# Reshaping a nanobody against a bacterial sulfur carrier

The target is the bacterial molybdopterin synthase sulfur carrier subunit: MADVVIPIEVAKSFCEGKTDHTVGGDNIRDLVKELCKLYPGIDVRLNQGLAVAIDGEIFQDWLLEEVGPSSQVNFIPAIEGG

The starting binder is a 114-residue nanobody: QVQLQESGGGLVQAGGSLRLSCAASGSISSDDGMGWYRQAPGKQREFVAISIGTIEAYAGSVKGRFTISRDNAKNTVYLQMNSLEPEDTAVYYCNVLQDYVHYWGQGTQVTVSA

Computed backbone of the complex, before any changes:
Amino acid sequence: MADVVIPIEVAKSFCEGKTDHTVGGDNIRDLVKELCKLYPGIDVRLNQGLAVAIDGEIFQDWLLEEVGPSSQVNFIPAIEGG
Amino acid sequence: QVQLQESGGGLVQAGGSLRLSCAASGSISSDDGMGWYRQAPGKQREFVAISIGTIEAYAGSVKGRFTISRDNAKNTVYLQMNSLEPEDTAVYYCNVLQDYVHYWGQGTQVTVSA
Repeated sequence: MADVVIPIEVAKSFCEGKTDHTVGGDNIRDLVKELCKLYPGIDVRLNQGLAVAIDGEIFQDWLLEEVGPSSQVNFIPAIEGG
Repeated sequence: QVQLQESGGGLVQAGGSLRLSCAASGSISSDDGMGWYRQAPGKQREFVAISIGTIEAYAGSVKGRFTISRDNAKNTVYLQMNSLEPEDTAVYYCNVLQDYVHYWGQGTQVTVSA
């Protein structure tokens, strides 16, 4: 199970303001699928203008990045520059 | 409008340490991002670190050597740079990320000599 944090404006739109979630999966794609079961349509929003920090390392192309059983996953606004 | 002022840059030998500071003016909440980017000569500006909400995240090339910290009461972000290498030589820019908009400081030069 990974701990997933959603940006507050996304959480307000899809999750009734709940930013912190615990969901299962082996990569970010799996985590997003589980979130989408709870909040239909959130997958479309998460693919718009966001980057992902996995255990403190930022990834711009994050969909297939692997996660561990205690990984901390944070969606944040896309970073600028290279 | 956010205004940013960096300080703490300078010349240091490889293996050394520096601590950068950046004070922001204006209205900034703990949910806004404050962070650091850098640009070496002839290269594109690249991400270094960000503090946003409770999150601290790093580029892979600096993780474990650099530490970001933040004093929200002073609207100030810090970058502790340890184990510096010549490849870390760059102009370091403070960045505020507010409502998906990036604001930039003027930059401070960090030079790491072999």

Residues are numbered sequentially along each chain, without an antibody numbering scheme. The site on the target includes a stretch from A53 to I58, strand residues N74, I76 and P77, and the tail that begins at A78. Helix residues E9 and R45 also take part, along with L50.

At the start, the binder's CDR2 loop meets target G56, I58, N74 and P77. Its CDR3 loop reaches target E9, R45, L50, P77 and the tail, while its framework lies mainly against the tail and the stretch around target I58. Every structure and outcome here is a computed prediction rather than a measurement.

## Trial 1

Is predicted binding to the target diminished in the I52V and Y58S variant?

Yes, greatly, so the starting design stays. In CDR2, I52 rests against target P77, and Y58 forms backbone hydrogen bonds with target G56 and I58. With both side chains shortened, the binder cannot be placed reliably. Lost nonpolar surface may be responsible, but the two changes cannot be judged separately.

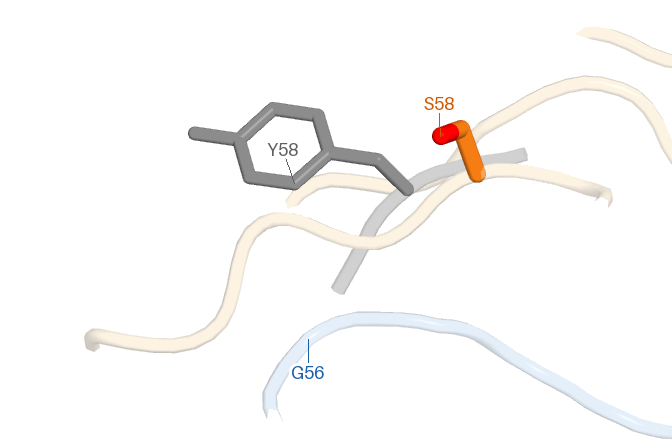
Y58S is shown near target G56, with the old side chain gray, the new one orange and the target blue. Throughout, dashed lines are the polar contacts of just the one model drawn; only those that persist from model to model count as bonds in the text.

## Trial 2

If you tried A59V and H102K in the binder, what outcome for binding would you anticipate?

An improvement is predicted, and both changes carry forward. CDR2 position 59 only grazes target I58 with either residue. In CDR3, histidine 102 hydrogen-bonds to the backbone of target A78 and leans on E80, whereas lysine bonds to both backbones and lies against I79. Its long, amine-tipped chain plausibly suits the tail's carbonyl groups. Binder Y37 also gains contact with target G81, although binder I52 leaves target P77 and binder Y100 loses its bond to target R45.

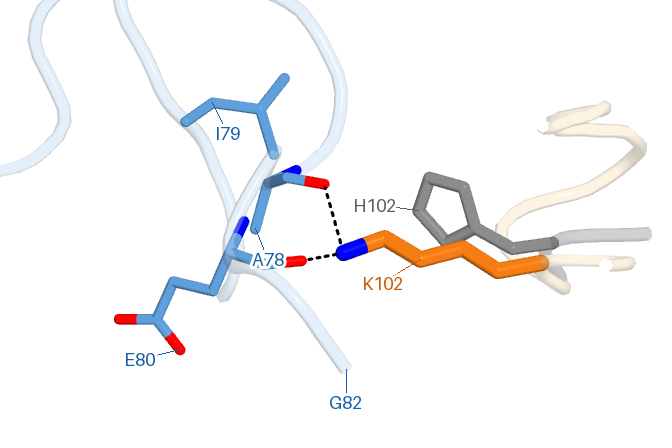
H102K is shown with target A78, I79, E80 and G82.

## Trial 3

Would you expect A57G and Y100N to help this binder engage the target?

No, they are predicted to hinder engagement, and neither is kept. CDR3's Y100 hydrogen-bonds to target E9 and fits against E9, L50 and P77, while the shorter asparagine merely brushes P77. In CDR2, glycine loosens alanine's contact with target G56 and I58. Binder I52 regains target P77, but binder Y37 loses target G81. Both changes remove contact surface, so either could contribute.

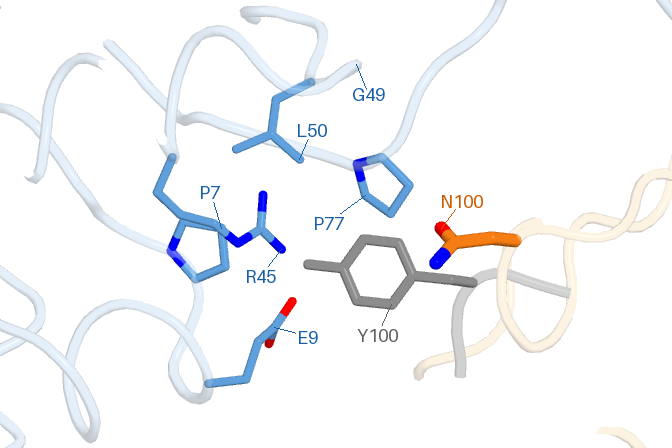
Y100N is shown among target E9, R45, L50 and P77.

## Trial 4

Are L97W and Y100I bad news for binding?

Yes, predicted binding suffers badly, and the pair is dropped. Both original CDR3 residues touch target P77. The variant has no dependable modelled position, so the cause is an inference: tryptophan may crowd the proline, while isoleucine cannot supply tyrosine's hydrogen bond to target E9.

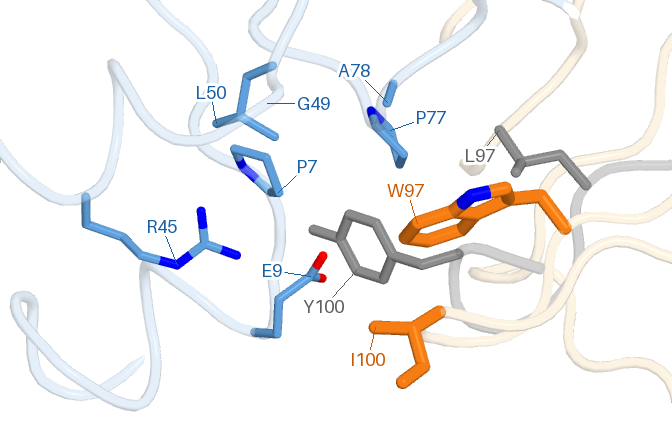
L97W and Y100I are shown with target E9, R45, L50, P77 and A78.

## Trial 5

Is binding diminished in the variant carrying Y58F and L97Q?

Yes, it is predicted to weaken, so the trial 2 design stands. Phenylalanine preserves the backbone bonds to target G56 and I58. Glutamine, however, only skims target P77 and A78, and binder Y100 loses its close fit against target E9, L50 and P77. This suggests that a polar residue at 97 unsettles CDR3, though the trial does not isolate it.

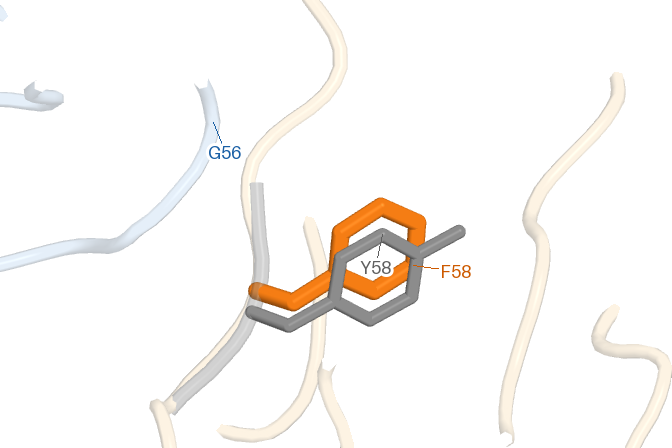
Y58F is shown beside target G56.

## Trial 6

What would you anticipate for binding if you tried E56I alone?

The prediction improves, and E56I joins the best design so far. This CDR2 position makes only glancing contact with target G56 before and after, but neighbouring binder I55 now reaches target I76. Isoleucine may steady the loop, or removing a negative charge near target D55 and E57 may ease repulsion. Its own contacts do not explain the gain.

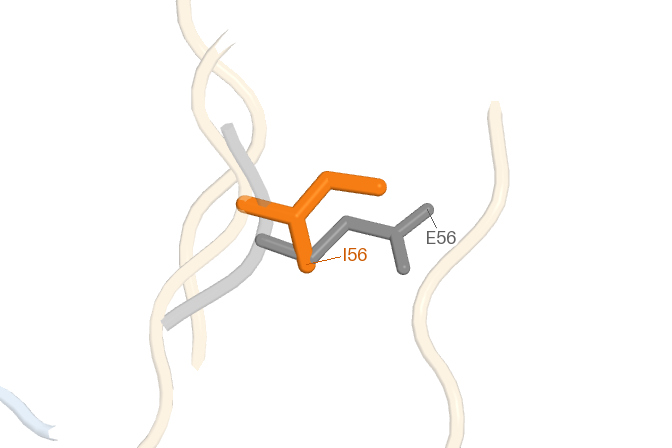
E56I is shown with no target residue close enough to draw.

## Trial 7

Should L97D and K102H help the binder engage its target?

No, they are expected to hinder it severely, and both are discarded. No trustworthy complex emerges. Aspartate puts a charge where leucine meets the nonpolar ring of target P77, and histidine replaces a lysine that touches target I79 and bonds to the E80 backbone. Either could be costly.

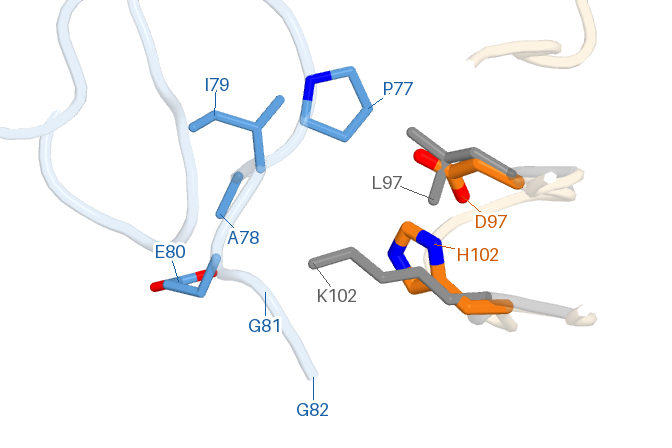
L97D and K102H are laid onto the earlier design's pose beside target P77 through G82.

## Trial 8

Do I50L and Y100K spell trouble for binding?

Yes, predicted binding falls sharply, and neither change survives. CDR2's I50 lightly touches target I76, while Y100 in the best design so far hydrogen-bonds to target E9 and R45 and covers L50 and P77. The variant's placement is uncertain. Lysine might seem a partner for target E9, but it lacks the ring and could be repelled by target R45.

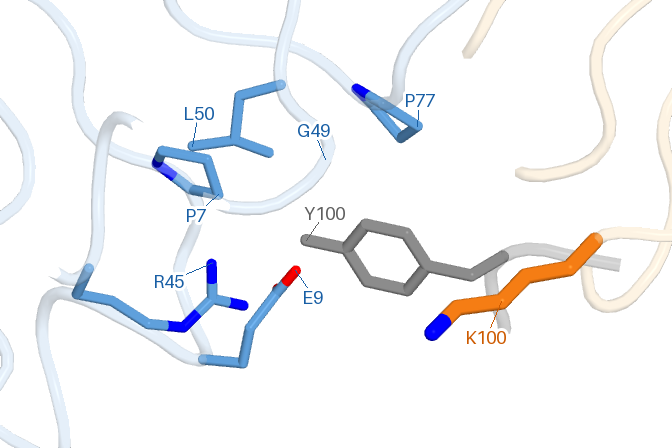
Y100K is shown among target E9, R45, L50 and P77.

## Trial 9

Does binding diminish with A57M and K102R?

Yes, steeply in the prediction, so both are set aside. Binder A57 sits against target I58, and K102 holds target I79 and the E80 backbone. The variant gives no reliable arrangement to inspect. Methionine may be too large, or arginine's broad tip may fit the tail poorly despite retaining the positive charge.

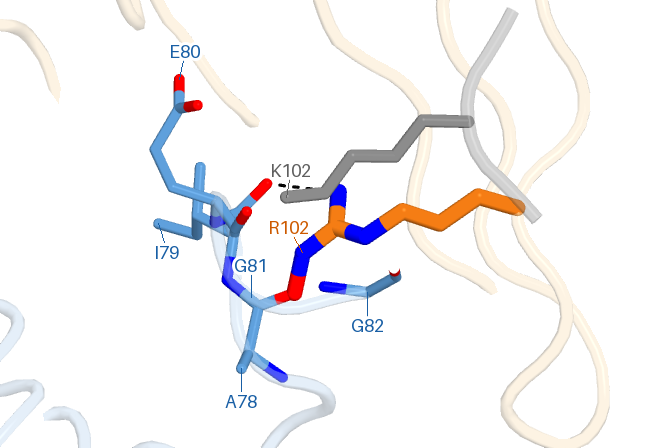
K102R is shown along target A78 through G82.

## Trial 10

If you combined Y100I with K102W, what outcome would you anticipate?

A large decline is predicted, leaving the trial 6 design in place. The model finds no convincing way to seat the binder. Both CDR3 positions normally combine packing with hydrogen bonds, to target E9 and R45 from 100 and to the tail from 102. Hydrophobic bulk probably cannot replace that pairing.

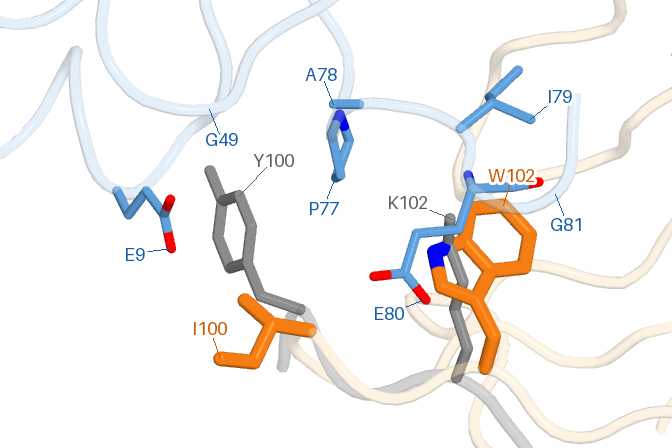
Y100I and K102W are shown with target E9, G49 and P77 through G81.

## Trial 11

Would you expect I55L and Y58F to help engagement?

Yes, they are predicted to help, and both carry forward. In CDR2, isoleucine 55 contacts target N74 and I76, while leucine, which branches farther from the backbone, contacts A53 and N74. F58 keeps the backbone bonds to target G56 and I58, which need no tyrosine hydroxyl. Binder R45 also settles against target G81, and binder A57 against target G56. The fit appears better, with credit belonging to the pair.

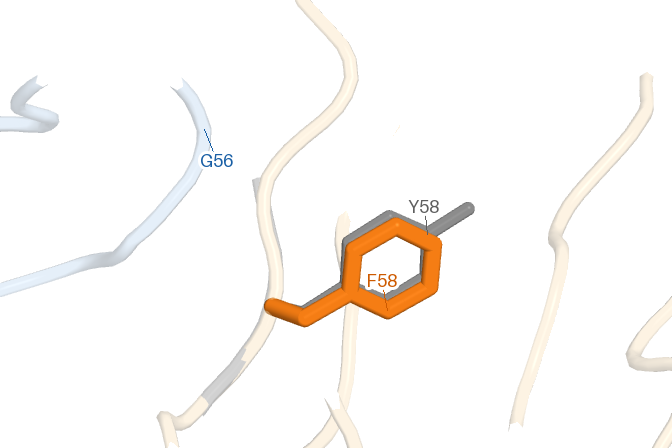
Y58F is shown next to target G56.

## Trial 12

Is it bad news for binding to pair F58Y with L97D?

Yes, computed binding suffers heavily, and the pair is rejected. Position 58 keeps its backbone bonds, and aspartate still lies against target P77. The losses appear elsewhere: binder Y100 gives up its bond to target R45, and binder K102 releases target I79 and the E80 backbone, although binder I52 gains target P77. A charge at 97 may disturb the rest of CDR3.

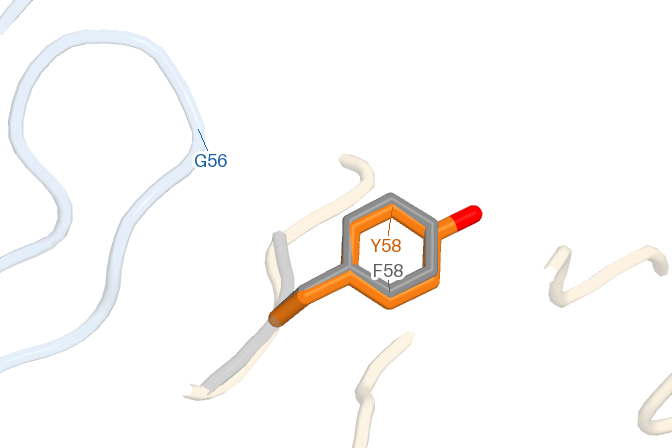
F58Y is shown beside target G56.

## Trial 13

Is binding to the target diminished in the L97Y variant?

Yes, the predicted loss is large, so leucine stays. Tyrosine still touches target P77, but binder Y100 loses its packing against target L50 and P77, and binder R45 no longer rests on target G81. This single change shows that position 97 matters. The larger ring probably keeps its own contact at the expense of Y100.

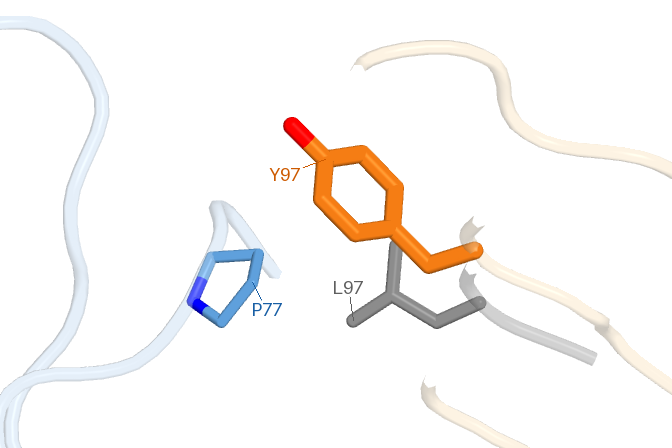
L97Y is shown beside target P77.

## Trial 14

What outcome for binding would you anticipate from I50E?

A steep decline is predicted, and isoleucine is retained. Binder I50 has only marginal contact with target I76, yet the glutamate variant cannot be positioned with confidence. So small a contact hardly explains the result. More likely, a charge is poorly tolerated near the hydrophobic target residues I76 and I79.

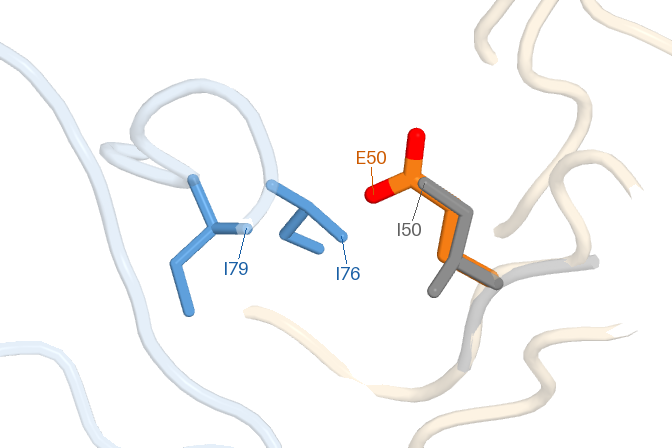
I50E is laid onto the earlier design's pose near target I76 and I79.

## Trial 15

Are A57S and Y100K likely to help the binder engage?

No, modelled engagement is far poorer, and neither is adopted. Serine adds a hydroxyl where alanine meets target G56, and lysine removes the aromatic side chain spanning target E9, R45, L50 and P77. As in trial 8, no credible complex results. The shared Y100K is the natural suspect, though each trial includes a second change.

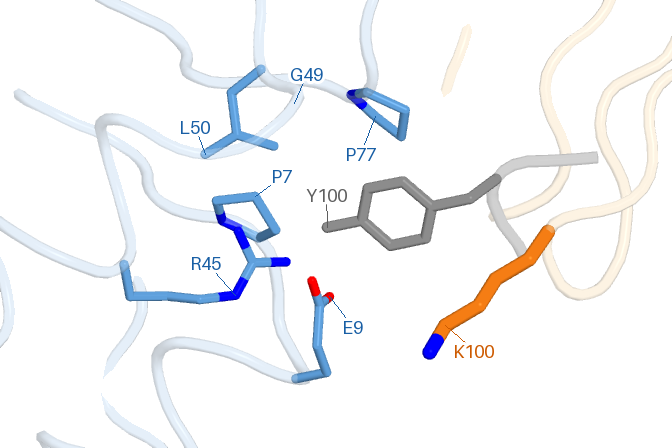
Y100K is laid onto the earlier design's pose among target E9, R45, L50 and P77.

## Trial 16

Is F58L bad news for binding?

Yes, predicted binding suffers, so phenylalanine remains. Leucine makes the same backbone hydrogen bonds with target G56 and I58, and the contacts leave the decline unexplained. The aromatic ring may help support the shape of this part of CDR2.

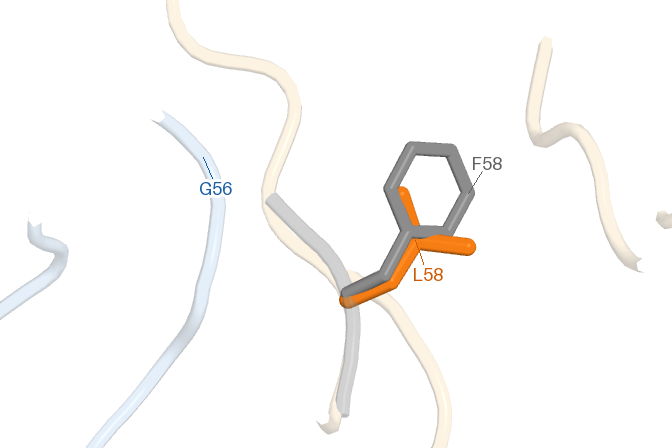
F58L is shown beside target G56.

## Trial 17

Is binding diminished by K102H on its own?

Yes, it is predicted to drop, and lysine is kept. Histidine retains the bond to the target's A78 backbone and touches I79 and E80, but loses the E80 backbone bond. Binder Y37 shifts from target I79 and G81 to E80, which binder W104 also contacts. This reversal isolates lysine's advantage, which may lie in how it arranges the tail against the framework.

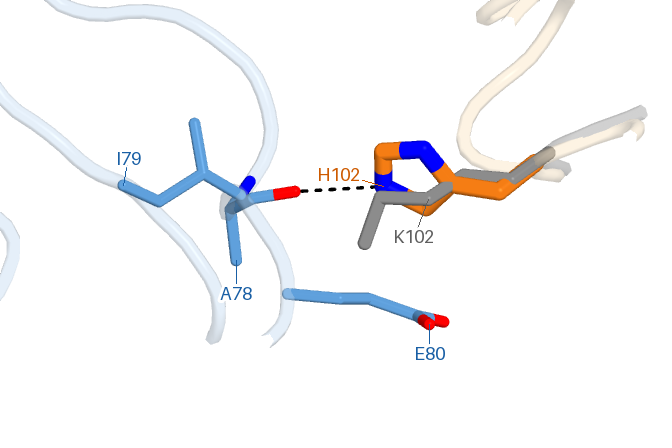
K102H is shown with target A78, I79 and E80.

## Trial 18

If you tried L55V together with F58L, what would you anticipate?

A large decline is predicted, and neither change is kept. The shorter valine touches target N74 but no longer reaches A53. L58 preserves the backbone bonds, yet binder A57 loses target G56, and binder R45 loses both its bond and its packing with target G81. Since F58L alone costs less, valine appears to add to the damage.

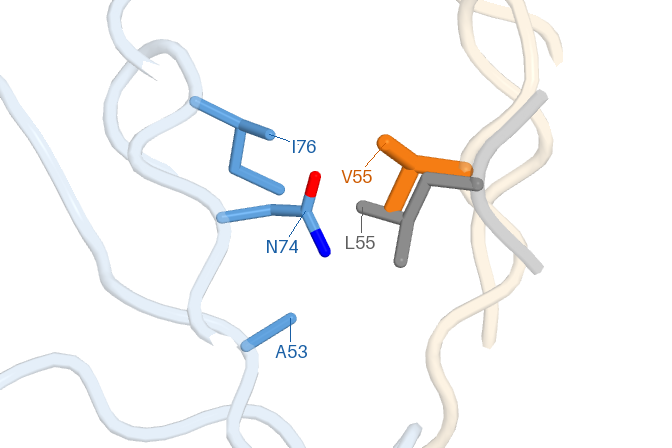
L55V is shown with target A53, N74 and I76.

## The best design and what the target wants

The best design overall comes from trial 11: QVQLQESGGGLVQAGGSLRLSCAASGSISSDDGMGWYRQAPGKQREFVAISIGTLIAFVGSVKGRFTISRDNAKNTVYLQMNSLEPEDTAVYYCNVLQDYVKYWGQGTQVTVSA

It carries I55L, E56I, Y58F, A59V and H102K. It is predicted to bind far better than the starting design, and its interface is modelled with confidence.

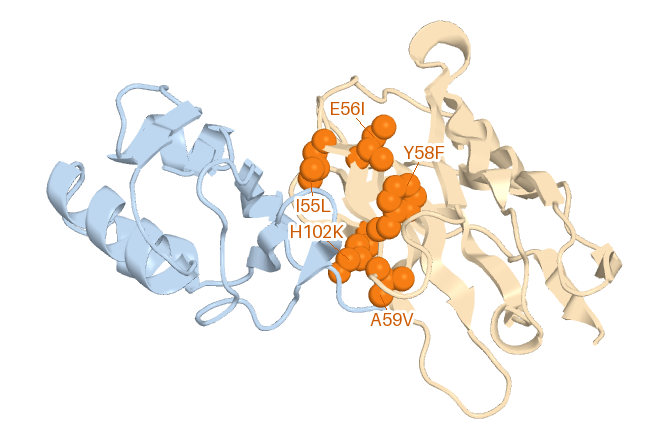
The final complex shows the target in pale blue and the binder in pale orange, with side chains that differ from the start as orange spheres.

In CDR3, the predictions favor leucine at 97 against target P77, and tyrosine at 100 to cover target L50 and P77 while bonding to E9 and R45. Every replacement of Y100 fares worse, although none is tested alone. At 102 they favor lysine, which bonds to the backbone of target A78 and E80.

In CDR2, they favor leucine at 55 against target A53 and N74, isoleucine over glutamate at 56, and phenylalanine over leucine at 58, whose backbone pairs with target G56 and I58. Support for a small alanine at 57 and for valine at 59 comes only from paired changes. The unchanged framework completes the modelled interface: binder Y37, R45 and W104 hold the tail, binder F47 meets target I58 and I79, and binder K63 bonds to the backbone of target D55.

The predictions argue against a negative charge at binder position 50, polar or bulky aromatic residues at 97, losing the tyrosine at 100, and shrinking 55 or 58. Overall, they favor nonpolar side chains sized to fit the target's strands, combined with hydrogen bonds to its exposed backbone.